User: My target is a WXG100 family type VII secretion target from Nocardia: MSRHRVDTEALDALNAQLRGLLGFTDDQLTQIQQRMNLLHNGHGTSGPWTGDTADAARTTMDTWNAGAQKMRDGLAKMEAAGKTAHDSYTSTFAAILARLDRGPAPEGGPR
My starting design is a 68-residue minibinder: MSTEEAVKMALSIAEGAKEIAERLGSEASREYFRLAKEQAYIFIEILASMPETREVAEKGAKEFRKIV

Modelled complex:
Amino acid sequence: MSRHRVDTEALDALNAQLRGLLGFTDDQLTQIQQRMNLLHNGHGTSGPWTGDTADAARTTMDTWNAGAQKMRDGLAKMEAAGKTAHDSYTSTFAAILARLDRGPAPEGGPR
Amino acid sequence: MSTEEAVKMALSIAEGAKEIAERLGSEASREYFRLAKEQAYIFIEILASMPETREVAEKGAKEFRKIV
């Protein structure tokens, strides 16, 4: 098995794991929003759910929203960088194959 | 998945990217590694923003600093 194929499969697996991590982050954000909605509607446990406590909850939610957006942006950049790394390998293989096209059959043959 | 498991996943992604960059040596693979570290950092920072996950985040930060 050529190292080229193993490394591209590894890059794809890492991107998939990162999408899973982003999904976890989005799920947690949803749960934070649900907790804040319940606390806002239930005034009987610790007094009014307004003012400083509500502001702290909003700040937490804003932090997670901003972080999740940065992670989505980063995933897009990682997918692009991974594709560039993959294409560099493919171009290298194509160049090697072109130099050897008068000789043995190409490794990892096209289609 | 627990937050502790998620932190371990984030660090594992960065470590895997480091290994790929070391093997490939290309500019693109090093950029991929840099971005993977950035993702782990952002995730740890998000967890540090909440008291209930701050301890997990601090432990993750210690492990993160080992990834160079």
């Amino acid at each position: 098995m050529s190292r080229h194929r193993v490394d591209t499969e590894a890059l794809d697996a890492l991107n998939a794991q990162l999408r899973g991590l982003l999904g976890f982050t989005d799920d947690q954000l949803t749960q934070i929003q649900q907790r804040m909605n319940l606390l806002h509607n239930g005034h009987g446990t610790s007094g009014p759910w307004t003012g400083d406590t509500a502001d702290a909850a909003r700040t937490t939610m804003d932090t997670w929203n901003a972080g999740a957006q940065k992670m989505r942006d980063g995933l897009a950049k990682m997918e692009a960088a991974g594709k560039t790394a993959h294409d560099s390998y493919t171009s290298t293989f194509a160049a090697i194959l072109a130099r050897l096209d008068r000789g043995p059959a190409p490794e990892g043959g096209p289609r | 998945m627990s937050t502790e498991e998620a932190v371990k996943m984030a660090l594992s992604i960065a470590e895997g990217a480091k290994e790929i960059a070391e093997r490939l040596g290309s500019e693109a693979s090093r950029e991929y590694f840099r971005l993977a570290k950035e993702q782990a950092y952002i995730f740890i920072e998000i967890l540090a923003s909440m008291p209930e996950t701050r301890e997990v985040a601090e432990k993750g930060a210690k492990e993160f600093r080992k990834i160079v």
How does it sit?

Expert: Two binder helices lie along the target's helices. On the first, Met9, Ile13 and Ile20 cover a strip from target Leu21 to Ala10, and Arg23 forms a salt bridge with target Asp7. The second presents Tyr32, Leu35, Gln39, Ile42, Phe43 and Ile46 to a largely hydrophobic surface including target Met78, Met71 and Trp64. Every verdict on binding comes from a predicted interface, so structures and outcomes alike are computed, not measured.

User: Call the best design so far the baseline. How does A28I+Y32R affect the thermodynamic favourability of binding?

Expert: It is predicted to drop sharply. Binder Ala28 rests against target Thr84 and Ala85, while Tyr32 nestles among target Leu11, Leu14 and Met78 and hydrogen-bonds to target Asn15. The variant has no reliable placement. Burying a charge there may be costly, though the bulkier isoleucine could contribute.

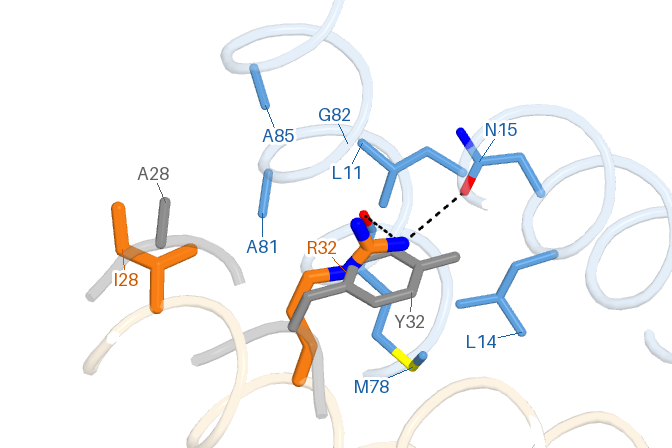
Y32R and A28I near target Leu11, Asn15, Met78 and Ala85, with old side chains gray, new ones orange and target residues blue. Here and below, any dashes link polar atoms that lie close in one sampled model; the text goes by what most predictions agree on, which may be fewer bonds.

User: Is E31D+Q39M likely to strengthen binding?

Expert: No, it is expected to weaken it greatly. Binder Glu31 only grazes target Ala81, whereas Gln39 sits against target Leu18 and Gly74. Losing that amide may matter, but the variant's position is too uncertain to tell.

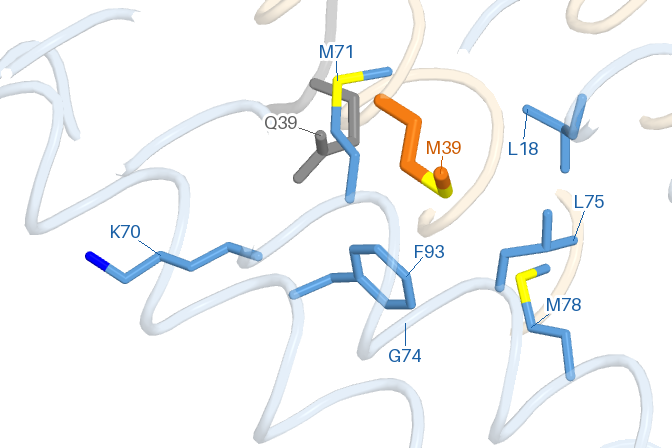
Q39M among target Leu18, Met71, Gly74 and Met78.

User: How should I42T+L47G rank against the baseline?

Expert: Far below it in predicted binding. Binder Ile42 touches target Gly67, Lys70 and Met71, and threonine keeps only the first. Glycine gives up Leu47's contact with target Trp64. Both mutations remove hydrophobic packing, a plausible cause.

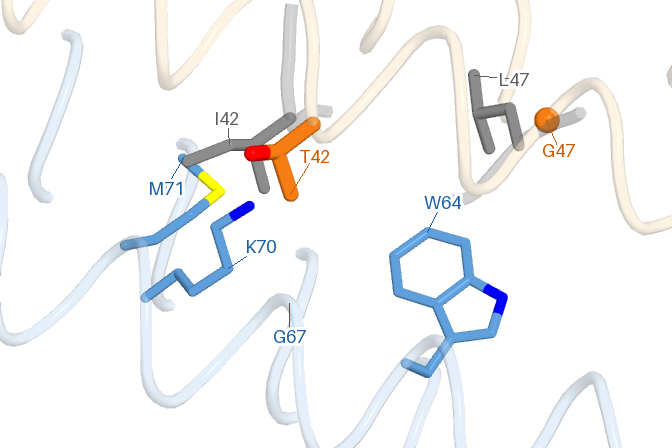
I42T and L47G beside target Trp64, Gly67, Lys70 and Met71.

User: Would I regret ordering A10V+Q39M, binding-wise?

Expert: Probably; modelled binding gets much worse. Binder Ala10 brushes target Leu21 and Gln39 meets target Leu18, but the variant finds no dependable pose. Methionine at 39 is shared with the second step, which makes it suspect without isolating it.

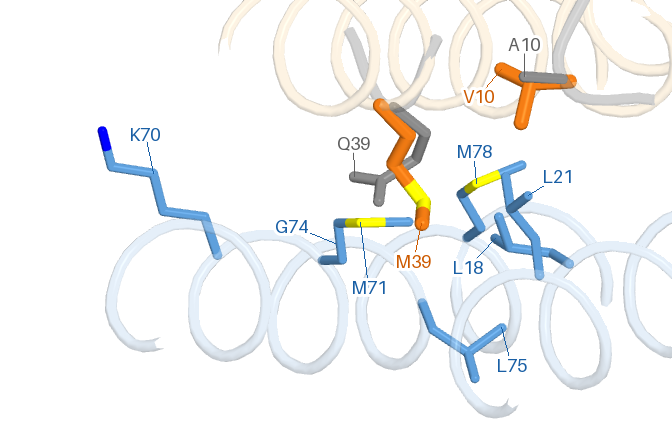
Q39M and A10V, laid onto the earlier design's pose, near target Leu18, Leu21 and Met71.

User: Is the binder worse than the baseline after A28G+L35I+F43L?

Expert: Yes, it is predicted to bind far worse. Binder Gly28 lets go of target Thr84 and Ala85, Ile35 loses leucine's packing against target Lys77 and Met78, and Leu43 merely skims target Leu21 and Phe24, where phenylalanine fits snugly. The second helix seems to loosen at several points.

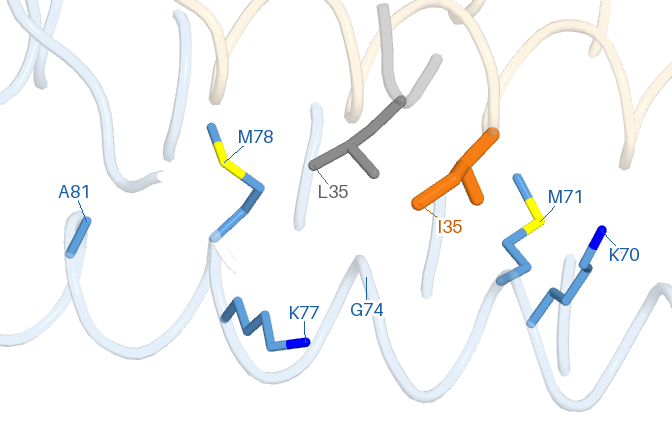
L35I near target Gly74, Lys77 and Met78.

User: What does I46A+E52D do to the favourability of binding?

Expert: The computed favourability falls steeply. Binder Ala46 keeps target Trp64 but loses isoleucine's contact with target Gly67, while Asp52 preserves the salt bridge to target Arg35. Lost bulk at 46 looks the likelier cause, though the mutations come together.

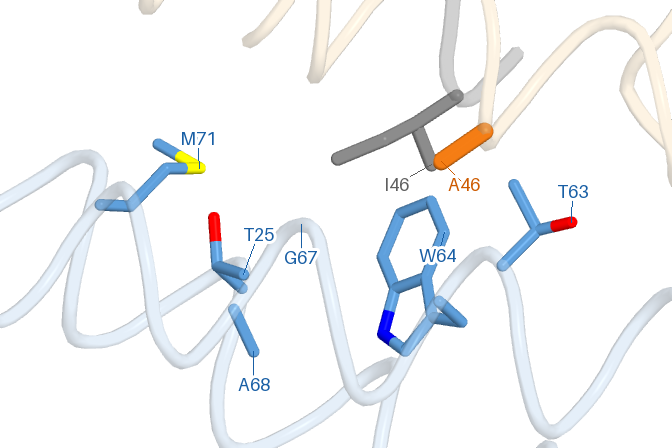
I46A facing target Trp64, Gly67 and Met71.

User: Is A28S+Q39F likely to tighten binding?

Expert: No, the prediction is weaker binding. Binder Phe39 reaches beyond glutamine's contacts to target Leu21, Leu22, Met71 and Met78. However, Ser28 loses alanine's packing, Leu47 leaves target Trp64, and Met50 leaves target Thr60. The ring may gain local contact at the expense of the wider fit.

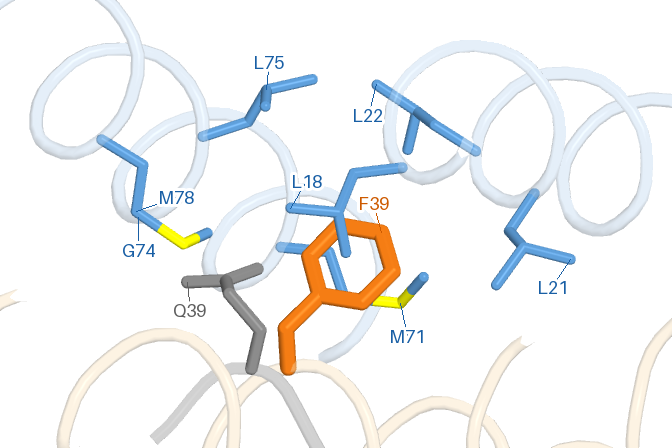
Q39F among target Leu18, Leu21, Leu22, Met71 and Met78.

User: Where does R23K+Q39S rank against the baseline?

Expert: Far below, by prediction. The baseline has Arg23 paired with target Asp7 and Gln39 against target Leu18, while the variant cannot be placed with confidence. Serine may be too short to fill the site, but lysine's share is unknown.

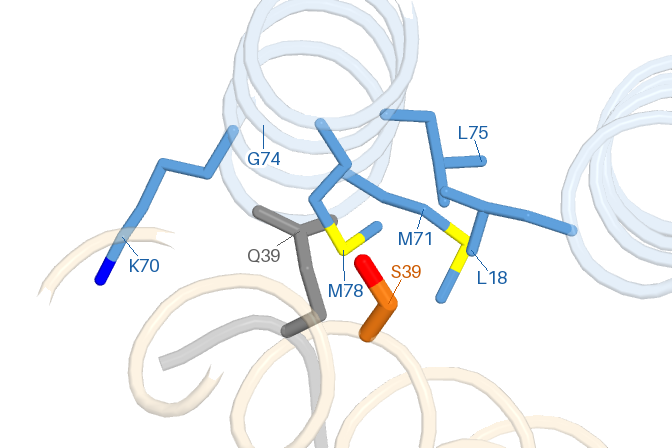
Q39S near target Leu18, Met71 and Gly74.

User: Is I13V+R23Q an order I'd regret?

Expert: Not really; expected binding is about the same, and the baseline stays. Binder Val13 retains isoleucine's contacts with target Gln17 and Leu18. Gln23 drops the salt bridge to target Asp7, while Ala36 picks up target Met78. That bridge appears dispensable here.

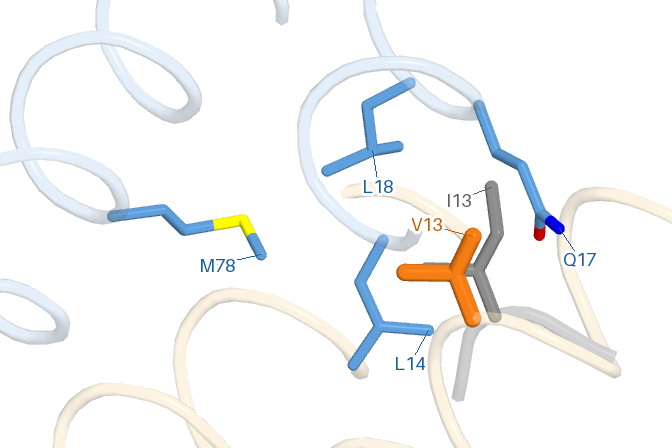
I13V beside target Leu14, Gln17 and Leu18.

User: Does M9L+S29A make a worse binder than the baseline?

Expert: No, it is predicted to bind better and becomes the baseline. Binder Leu9 keeps methionine's contact with target Leu21 and adds target Gln17, and Gln39 gains target Met78. Ala29, like serine, hardly meets target Ala85. Closer packing and alanine's preference for helices could both help.

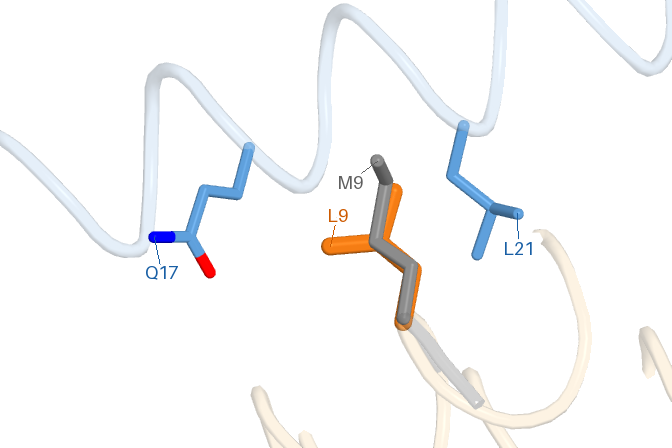
M9L beside target Gln17 and Leu21.

User: How does the favourability of binding respond to I20P+L35Q?

Expert: It is computed to fall a long way. Binder Ile20 covers target Ala10 and Leu11, and Leu35 covers target Lys77 and Met78. No trustworthy pose emerges for the variant. Proline may disrupt the first helix, while glutamine makes a hydrophobic contact polar.

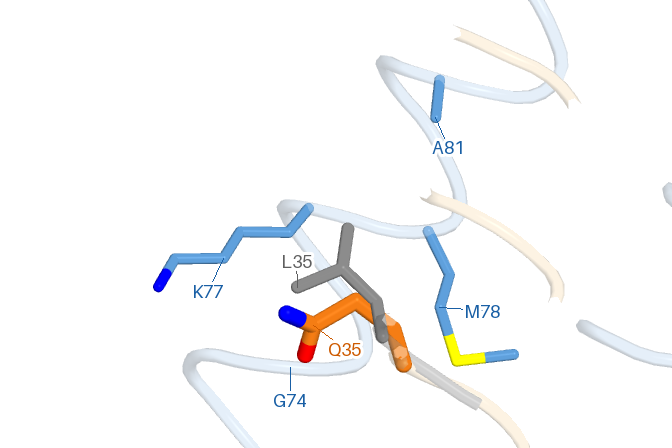
L35Q near target Lys77, Met78 and Ala81.

User: Should I expect L35R+Q39N to strengthen binding?

Expert: No, modelled binding is much weaker. Binder Arg35 keeps leucine's partners but brings a positive charge close to target Lys77, suggesting repulsion. Asn39 retains only target Met78, losing glutamine's other packing and its hydrogen bond to the backbone of target Met71.

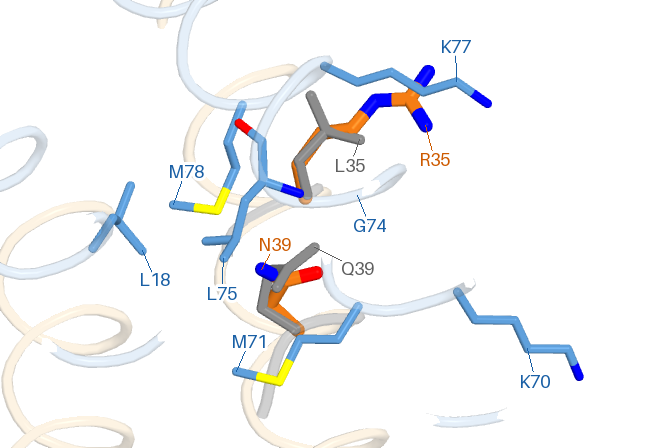
Q39N and L35R near target Met71, Lys77 and Met78.

User: How would you rank R23K+Y32Q+F43I against the baseline?

Expert: Its predicted binding ranks far lower. The mutations alter the partner of target Asp7 and remove the rings lying against target Leu11 and Leu14 (Tyr32) and target Leu21 and Phe24 (Phe43). Lost aromatic packing is plausible, but there is no reliable pose to check.

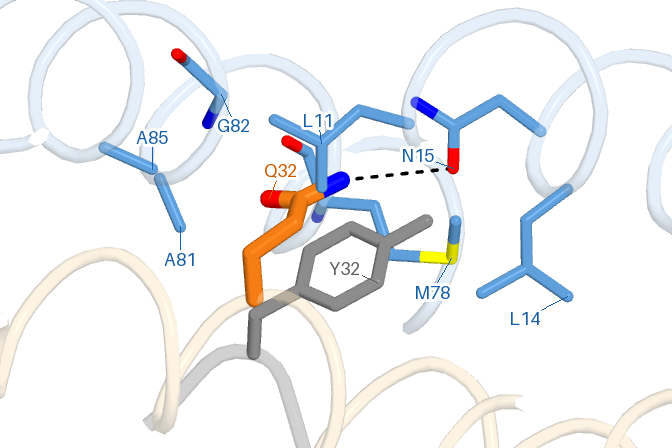
Y32Q among target Leu11, Leu14, Asn15 and Met78.

User: Binding-wise, would I regret ordering Q39N+M50K?

Expert: No, predicted binding improves, and both mutations join the baseline. Binder Asn39 keeps target Leu18 and the hydrogen bond to target Met71's backbone. Lys50 holds target Trp64 but loses methionine's contacts with target Ile32 and Thr60. Elsewhere, Ser49 gains a hydrogen bond to target Trp64, and Ala36 meets target Met78. This mixed exchange doesn't clearly explain the gain, but the result points to Arg35 as the earlier pairing's problem.

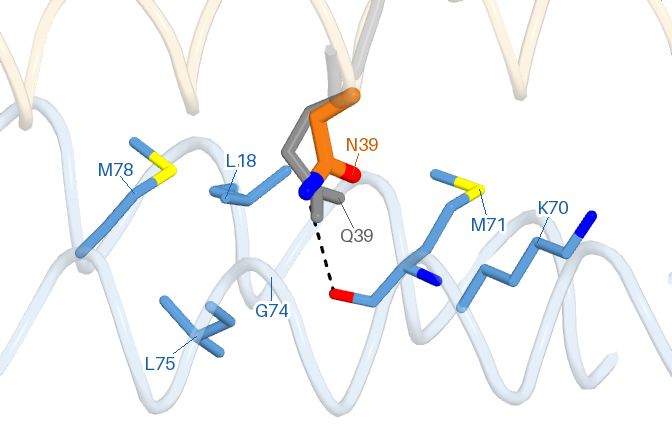
Q39N near target Leu18, Met71 and Met78.

User: Is the binder worse than this baseline after S2R+A28G+I46M?

Expert: No, it is modelled to bind better, and all three carry forward. Binder Met46 keeps isoleucine's hold on target Trp64 and extends to target Thr25, Gly67, Ala68 and Met71. Position 2 still only brushes target Phe24, Gly28 has lighter contact than alanine, and Asn39 loses its hydrogen bond, while Leu24 gains target Ala85 and His86. Methionine's reach is an appealing explanation, though no step isolates it.

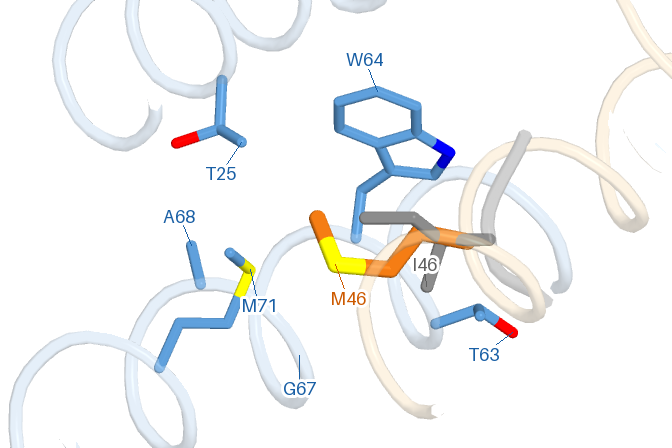
I46M among target Thr25, Trp64, Gly67, Ala68 and Met71.

User: How is the favourability of binding affected by I20T+L24M?

Expert: It is predicted to stay about level, so the baseline stands. Binder Thr20 keeps target Leu11 but loses target Ala10, and Met24 keeps target Asp7 and Ala85 but loses target His86. Hydrogen bonds gained from Tyr32 and Asn39 to the target's backbone may compensate.

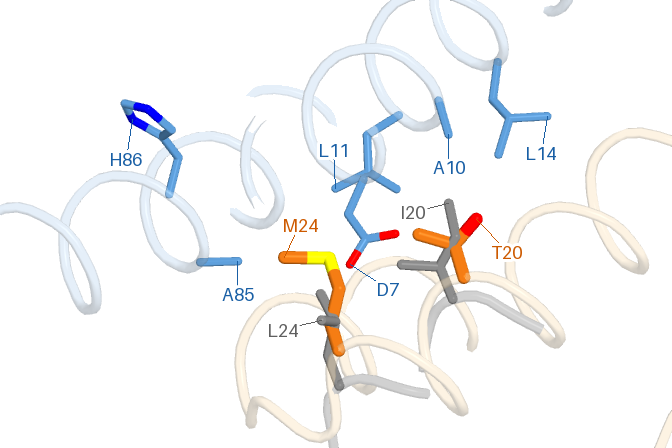
L24M and I20T near target Asp7, Leu11, Ala85 and His86.

User: Which design is best overall?

Expert: The one carrying S2R+M9L+A28G+S29A+Q39N+I46M+M50K: MRTEEAVKLALSIAEGAKEIAERLGSEGAREYFRLAKENAYIFIEMLASKPETREVAEKGAKEFRKIV
Its predicted binding is far better than the start's, and its interface is modelled with confidence.

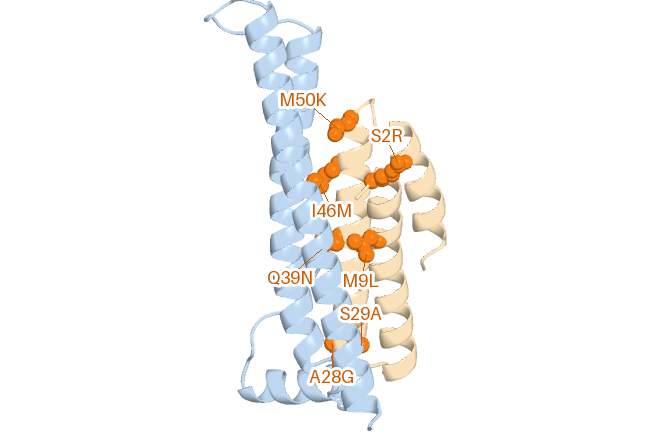
The whole final complex, with the target pale blue, the binder pale orange and side chains that differ from the start as orange spheres.

User: What does this target want from a binder?

Expert: The predictions favor continuous packing along the binder's second helix, though each position's role is inferred from combined mutations. That means aromatic Tyr32 against target Leu11, Leu14 and Asn15, and Phe43 against target Leu21, Phe24 and Met71. Hydrophobic Leu35, Ile42 and Leu47 extend the strip, with a long, flexible methionine at 46 beside target Trp64. Binder position 39 does best with an amide, asparagine or glutamine.

On the first helix, they favor aliphatic side chains at 9 and 13. In the combinations tried, the binder tolerates threonine at 20, glutamine at 23, glycine at 28 and lysine at 50.

They argue against replacing the rings at 32 and 43, shrinking 42, 46 or 47, putting methionine, phenylalanine or serine at 39, introducing proline into a contact helix, or placing a positive charge beside target Lys77.